# Mutations in a minibinder against an IS200/IS605 family transposase

The target was an IS200/IS605 family transposase from Bacteroidota.

Target sequence: MAYLKIWIHAVWGTKNRQPILKPPILNTICTHIAGNAKDKGIYIDRINGHDDHVHVLMLLKADLSIAKQIQLLKGESAYWANKNNLINGVFEWSAQYFAASVSNDKVNLVRNYIDRQQTHHQRRTFQEEYQIFLKGIGYIEGDFS

Starting binder sequence: SEEEQIEITGGLMEFVADIASMLSEEERELLQRLLDELQNAKSEKQFEERYKKLIKAIKKILS

A model of the two together, with the target as the first chain:
């Protein structure tokens, strides 16, 4: 038997960045995803987000690809949300996601980052959030020189 | 700081997820690898090098 411990930090958004995850919707959908993951033997350490996206810190199941594991979580949660009329209208995730592995020494940092998603966005002005996004794509490249 | 590095990486993950529909499979695989490398940088210098590499790749794809 092989022991596998691969930490994954995954991000995906709502279709067309629609802000359908405003409270209490965000907490409800995140709680459901965590419960469904547990039923499938998928360990989610943290799940949080904001109006139009979620971040997940989870362990990769030994018998699943990253793509399949994420598809299972996204597909079931959208089905459940629509079946239960969680929002007015159709609940859809974007088809897209991105994921990165997390070394053991960075797991706690990523966990804290995910925990701060609500507070992080509330404490920052729109201008500060926009500048961080631009820095992320290298628009203000001199900030690193 | 490591906290700032994680915040920058998280923001880039959100951005790349937003544009993923415009990417070829090869471009997605490249950005996936570069994000993984950035997330796991072990020094400030390594982070800066990997950050620059990722931004250059994004700019080339979007040009």
């Amino acid at each position: 038997m092989a022991y596998l411990k691969i930490w994954i930090h995954a991000v995906w958004g709502t279709k067309n960045r629609q802000p359908i995850l405003k409270p209490p919707i965000l907490n409800t959908i995140c709680t459901h995803i965590a419960g469904n993951a547990k039923d499938k033997g998928i360990y989610i350490d943290r799940i949080n987000g904001h109006d139009d996206h979620v971040h997940v810190l989870m362990l990769l199941k030994a018998d699943l690809s990253i793509a399949k594991q994420i598809q299972l979580l996204k597909g079931e949660s959208a089905y459940w949300a629509n079946k239960n009329n969680l929002i007015n209208g159709v609940f859809e995730w974007s088809a897209q996601y991105f994921a990165a592995s997390v070394s053991n020494d960075k797991v706690n940092l990523v966990r804290n980052y995910i925990d701060r998603q609500q507070t992080h966005h509330q404490r920052r002005t729109f201008q500060e959030e926009y500048q961080i996004f631009l820095k992320g794509i290298g628009y203000i490249e001199g900030d690193f020189s | 700081s490591e906290e700032e590095q994680i915040e920058i990486t998280g923001g880039l993950m959100e951005f790349v997820a937003d544009i993923a529909s415009m990417l070829s499979e090869e471009e997605r695989e490249l950005l996936q690898r570069l994000l993984d490398e950035l997330q796991n940088a072990k020094s400030e210098k390594q982070f800066e090098e990997r950050y620059k590499k990722l931004i250059k790749a994004i700019k080339k794809i979007l040009s």

All structures and outcomes here were computational predictions, assessed at the binding interface rather than measured.

1. The first candidate combined Leu12Gly in helix 1 with Tyr51Leu in helix 3 and was predicted to bind far worse than the starting design, which remained the reference. Tyr51 had rested against target Gly136, while Leu12 had no consistent partner. The mutant could not be placed reliably on the target. Glycine may have destabilized helix 1, but the two effects could not be separated.

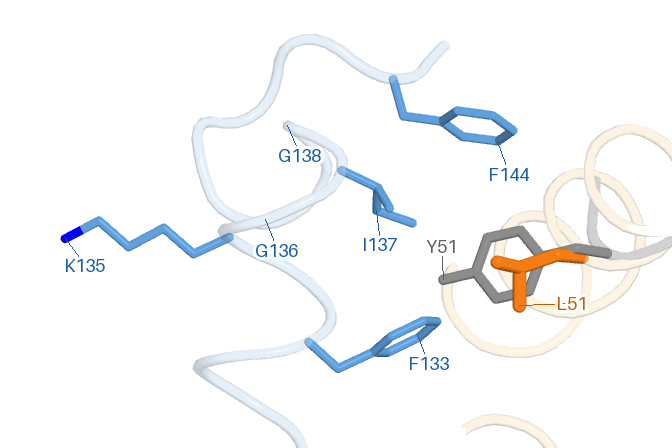
Tyr51Leu near target Gly136 and Ile137, with the old side chain gray, the new one orange and target residues blue. Throughout, dashed lines are the polar contacts of just the one model drawn; the discussion ignores those that don't recur across predictions.

2. Gln39Val in helix 2 and Ala41Glu in the following loop also made predicted binding far worse. Gln39 had hydrogen-bonded to target His9 and touched Ala100, and the backbone of binder Ala41 had bonded to target Lys106. No trustworthy complex emerged to show new contacts. Short, β-branched valine may have suited this helical site poorly, although the added charge could also have been responsible.

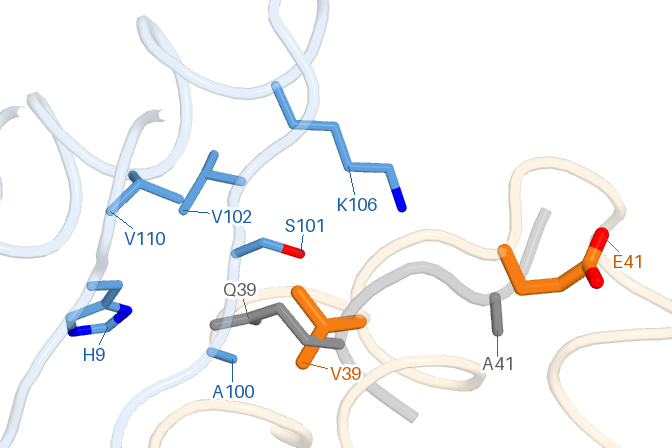
Gln39Val and Ala41Glu with target His9, Ala100 and Lys106.

3. With Glu2His alone, near the start of helix 1, the candidate was predicted to bind far worse. Glu2 had formed a salt bridge with target Lys106 and lain against Leu109. A compact histidine ring may have been a poor substitute for a flexible chain, but the binding mode was too uncertain to tell.

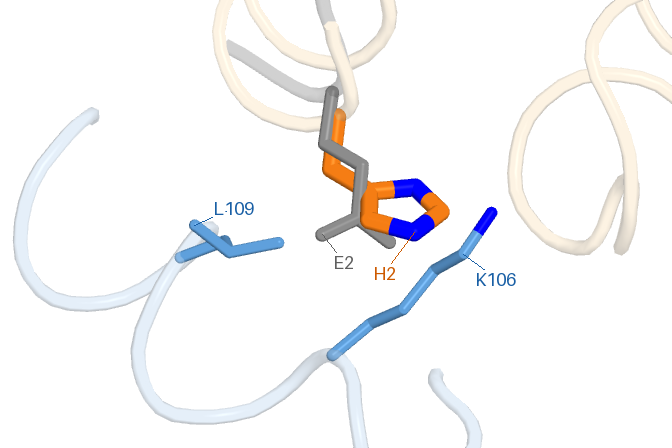
Glu2His beside target Lys106 and Leu109.

4. Arg28Val and Asn40Leu, both in helix 2, gave worse predicted binding. Val28 kept contact with target Phe98 but lost arginine's hydrogen bond to Gln96. Leu40 merely touched target Ser101 and Ser103, where asparagine had bonded to both backbones and side chains. Losing these polar interactions probably outweighed the contacts gained elsewhere, including binder Phe15 against target Tyr130.

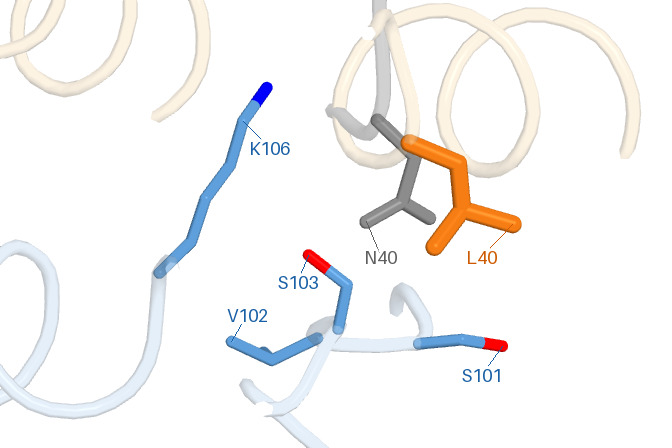
Asn40Leu alongside target Ser101 and Ser103.

5. A candidate carrying Ala17Arg in helix 1 and Ile55Tyr in helix 3 was predicted to bind worse. Ala17 had only grazed the target, whereas arginine reached its Val11, Trp12, Gly13 and His53. Tyr55 retained target Ile137, added Phe133 and bonded to the Gly136 backbone. The broader contact did not explain the decline, though burying charged or polar groups among largely nonpolar neighbours may have been costly.

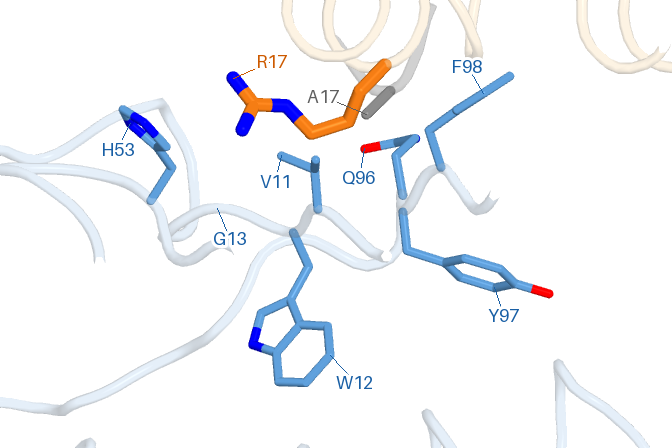
Ala17Arg among target Val11, Trp12, Gly13 and His53.

6. Predicted binding was worse after Ile6Leu in helix 1 and Leu31Ala in helix 2. Leu6 met target Leu109, Val110 and Tyr113 just as isoleucine had, and binder position 31 still only brushed target Phe98. These contacts offered no explanation. Elsewhere, binder Gln39 left target Ala100 and binder Glu14 approached the like-charged target Glu129, suggesting an indirect shift in fit.

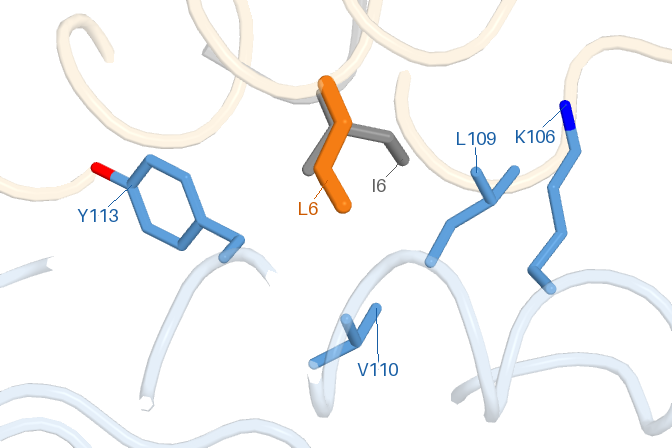
Ile6Leu against target Leu109, Val110 and Tyr113.

7. Asp18Arg in helix 1 and Glu48Lys in helix 3 produced a candidate predicted to bind better, and both entered the reference. Asp18 had paired with target Arg17. Arg18 still lay against that residue but formed salt bridges with target Asp52 and Glu129. Binder Glu14 also gained hydrogen bonds to target Tyr113 and His121. Position 48 had no persistent contact before or after, so the visible changes centred on helix 1, though neither mutation was tested alone.

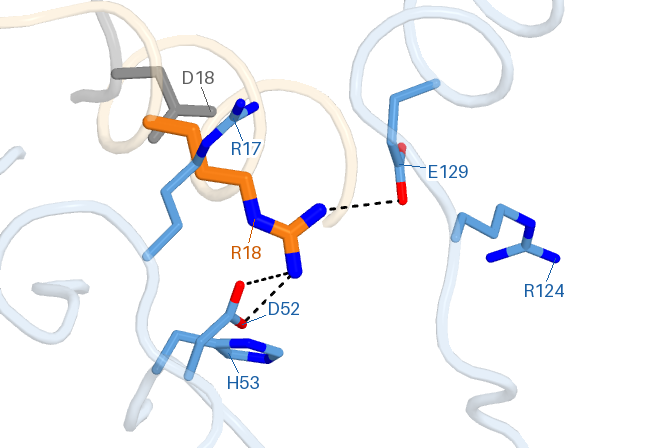
Asp18Arg with target Arg17, Asp52 and Glu129.

8. Gly11Ala in helix 1, paired with Tyr51Phe, was predicted to bind worse than the new reference. Ala11 touched target Phe133 and made a backbone hydrogen bond to Tyr113. Phe51 kept target Gly136 and Ile140 and added Ile137, but lost tyrosine's bond to the Phe133 backbone. The missing hydroxyl was a plausible cause, although the pairing left this open.

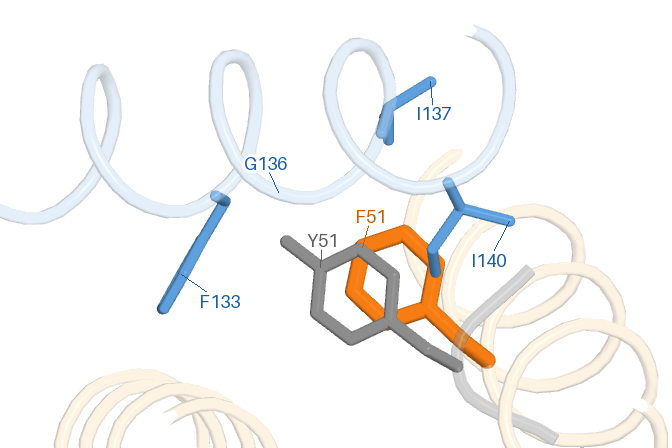
Tyr51Phe near target Phe133, Gly136, Ile137 and Ile140.

9. Leu62Tyr, at the end of helix 3, worsened predicted binding. Leucine had sat against target Tyr130, while tyrosine met Phe126 instead. The larger, more polar ring may have fitted this part of the target helix less well, despite a new contact between binder Tyr51 and target Ile137.

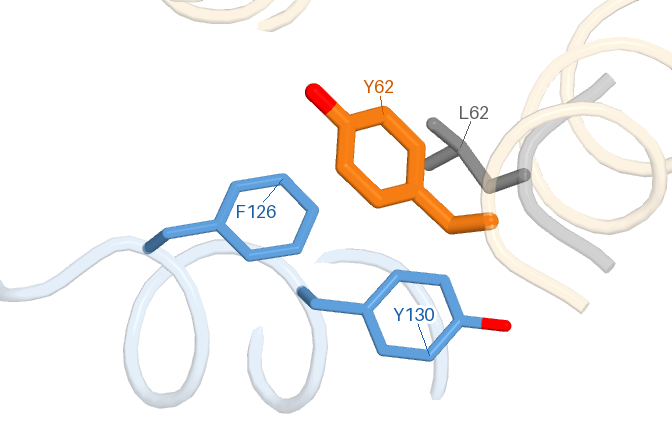
Leu62Tyr with target Phe126 and Tyr130.

10. The Asn40Ser candidate was predicted to bind worse. Asparagine had hydrogen-bonded to the backbone and side chain of target Ser101, whereas serine made no lasting contact. Together with candidate 4, this suggested that the position needed both a polar group and enough length to deliver it to the target strand.

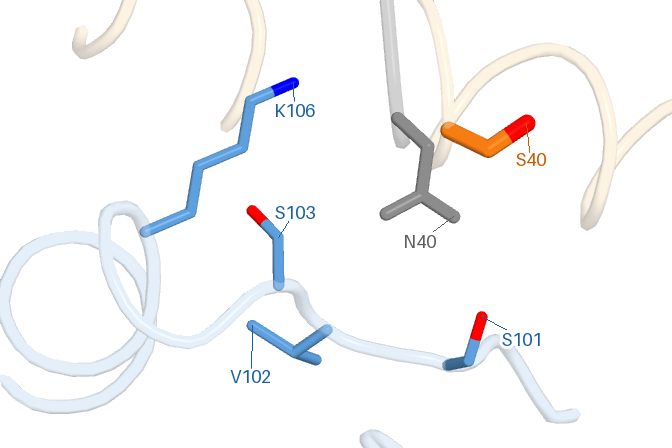
Asn40Ser near target Ser101 and Ser103.

11. Ala17Ile was predicted to bind better and was carried forward. Where alanine had scarcely reached target Val11 and Phe98, isoleucine settled against both, along with Trp12, Gln96 and Tyr97. It appeared to fill spare room over the target's strands. Arginine had also added contacts here in candidate 5, so nonpolar bulk probably mattered more than size alone.

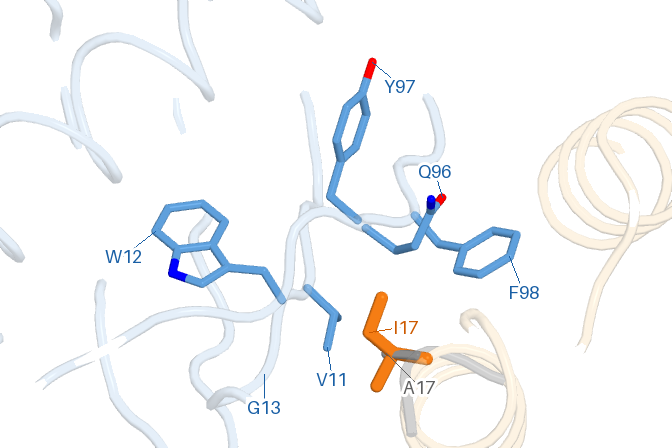
Ala17Ile among target Val11, Trp12, Gln96, Tyr97 and Phe98.

12. Leu12Ala and Glu14Met, both in helix 1, led to worse predicted binding. Ala12 preserved the contact that leucine now made with target Phe133. Met14 kept only target His53, giving up glutamate's hydrogen bonds to His55, Tyr113 and His121. That polar network was probably worth more than relief from the nearby negative charge of target Glu129, though shortening binder residue 12 may have contributed.

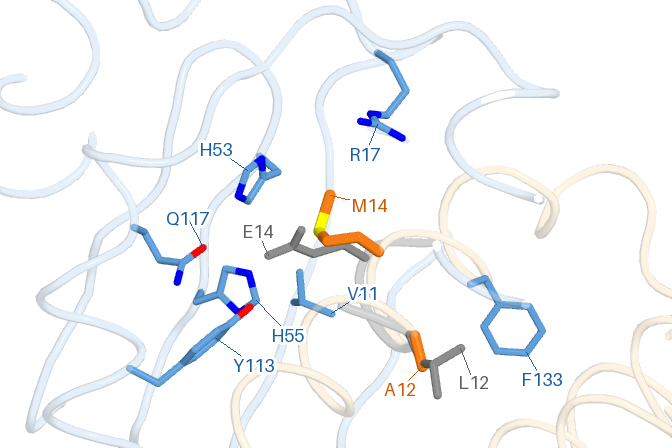
Glu14Met and Leu12Ala with target His53, His55, Tyr113 and Phe133.

13. With Arg28Leu and Leu62Trp, the candidate was predicted to bind far worse. Leu28 retained target Gln96 but lost Phe98. Trp62 reached target Tyr130, which leucine no longer touched consistently in this reference. Binder Val16 also left target Phe98, and binder Met13 left target Ala99, suggesting that the pair had loosened the fit along that strand.

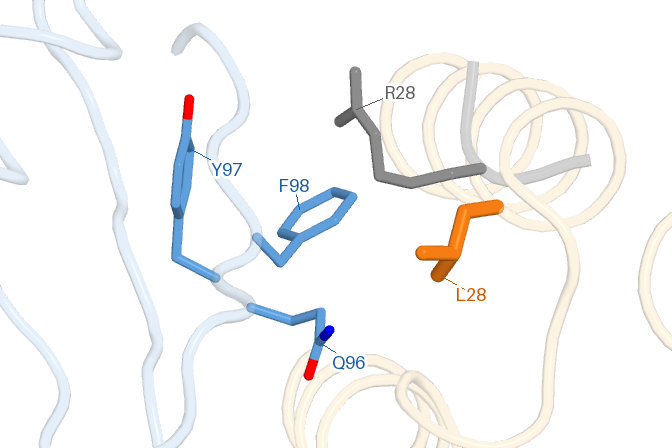
Arg28Leu beside target Gln96, Tyr97 and Phe98.

14. Asp36Asn in helix 2 left predicted binding about the same and was not retained. Asparagine preserved the hydrogen bonds to the backbone and side chain of target Ser101 and added contact with Ala100, while binder Met13 lost target Ala99. Hydrogen bonding seemed to matter more here than negative charge.

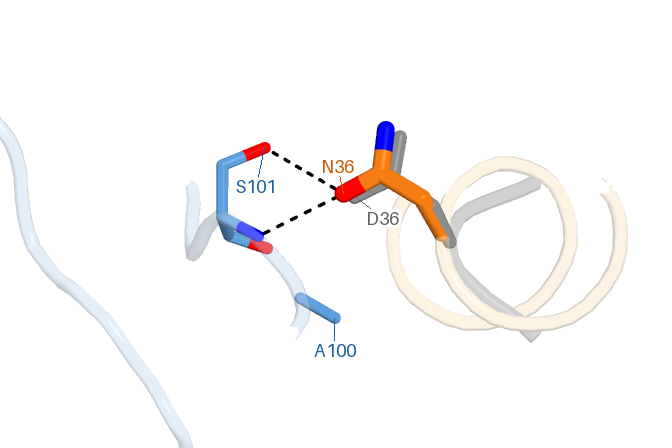
Asp36Asn with target Ala100 and Ser101.

15. Gly11Arg, together with Lys45Arg in helix 3, gave better predicted binding, and this candidate became the reference. Glycine had only skimmed target Tyr113. Arg11 bonded to it through its own backbone, lay against target Phe133 and hydrogen-bonded to the His120 backbone. These gains may have offset its proximity to the positive target Arg124. Position 45 had no regular partner in either form, but an indirect contribution could not be excluded.

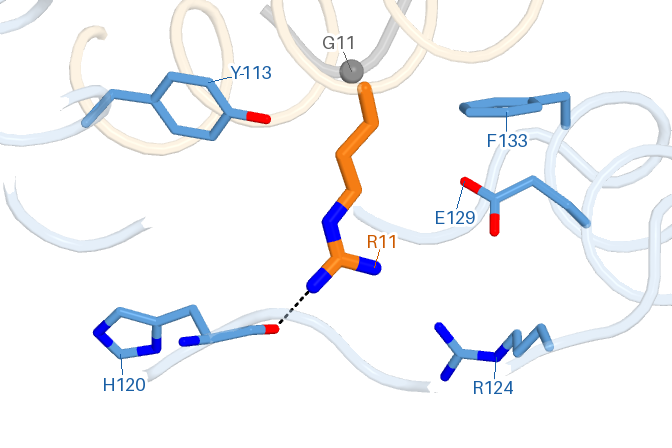
Gly11Arg among target Tyr113, His120, Arg124 and Phe133.

16. The combination of Arg28Ser and Gln39Ile was predicted to bind far worse. Ser28 lost arginine's contact with target Phe98. Ile39 touched that ring but gave up glutamine's contact with target Ala100 and its backbone bond to Lys106. Binder Val16 and Leu31 also came away from target Phe98. Both the shortening at position 28 and the β-branching at 39 echoed earlier setbacks, and either could have displaced helix 2.

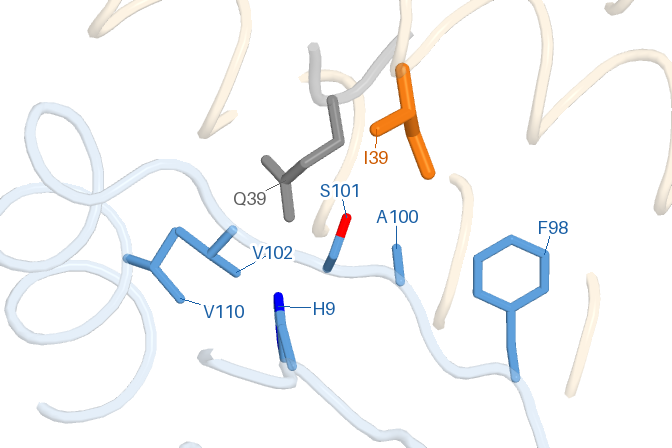
Gln39Ile near target His9, Phe98 and Ala100.

17. Glu2Met and Val16Ala, both in helix 1, yielded a candidate predicted to bind better, and both were kept. In the reference, Glu2 had been close to the negative target Asp105, without its original salt bridge. Met2 instead lay along target Lys106 and Leu109, plausibly replacing repulsion with flexible nonpolar contact. Ala16 still touched target Phe98, and its share of the improvement was unresolved.

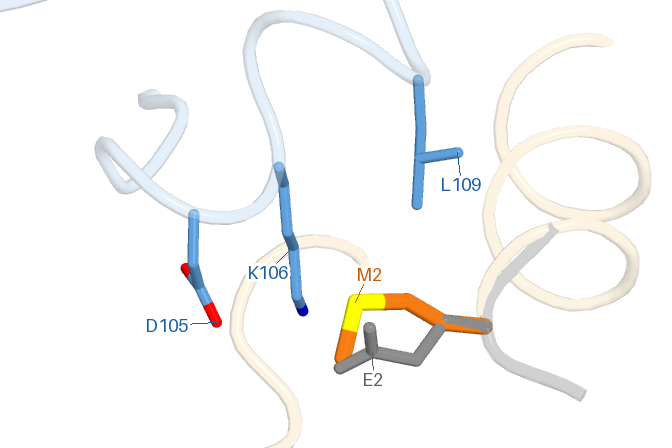
Glu2Met beside target Asp105, Lys106 and Leu109.

18. Gln39Met, with Lys56Leu in helix 3, was predicted to bind about as well as the reference, which was unchanged. Met39 preserved the contact with target Ala100 and the backbone bond to Lys106, and added Val110. Leu56 exchanged a salt bridge to target Glu141 for contact with Ile137. An unbranched chain thus seemed acceptable at position 39, although opposing effects could have cancelled.

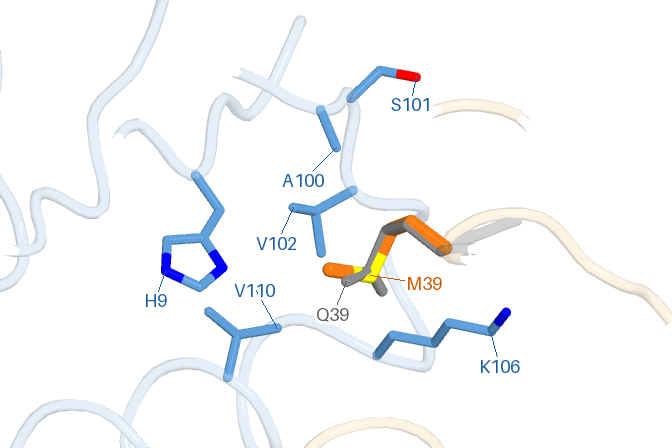
Gln39Met with target Ala100, Lys106 and Val110.

Candidate 17 was the best overall, with a confidently modelled interface and far better predicted binding than the start. It carried Glu2Met, Gly11Arg, Val16Ala, Ala17Ile, Asp18Arg, Lys45Arg and Glu48Lys.

Final binder sequence: SMEEQIEITGRLMEFAIRIASMLSEEERELLQRLLDELQNAKSERQFKERYKKLIKAIKKILS

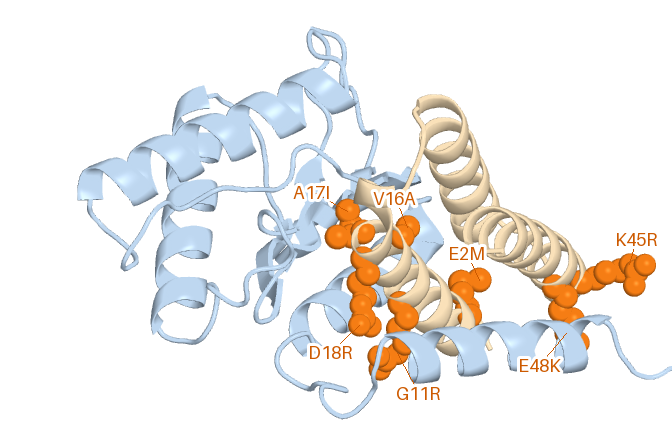
The final complex, with the target pale blue, the binder pale orange and side chains that differ from the start as orange spheres.

In helix 1, the predictions favored nonpolar side chains at positions 2 and 6 against target Leu109, and at 13 and 17 over target Val11 and Phe98. Ala17Ile was the only improvement isolated to one mutation. They also favored a hydrogen-bond acceptor, glutamate, at 14, facing target His55, Tyr113 and His121. Arginines at 11 and 18 each belonged to a favored pair, although the Arg18 salt bridges were absent from the final model.

In helix 2, the preferred pattern was arginine at 28 against target Phe98, aspartate or asparagine at 36 and asparagine at 40 bonding to target Ser101, and glutamine or methionine at 39. In helix 3, Tyr51, Ile55 and Leu62 covered the target's nonpolar surface from Tyr130 to Ile140. The predictions argued against histidine at 2, serine at 40 and tyrosine at 62. On the weaker evidence of paired mutations, they also disfavored shortening residue 12 or 28, charge at 17, β-branching at 39, and removing the hydrogen-bonding groups at 14, 40 or 51.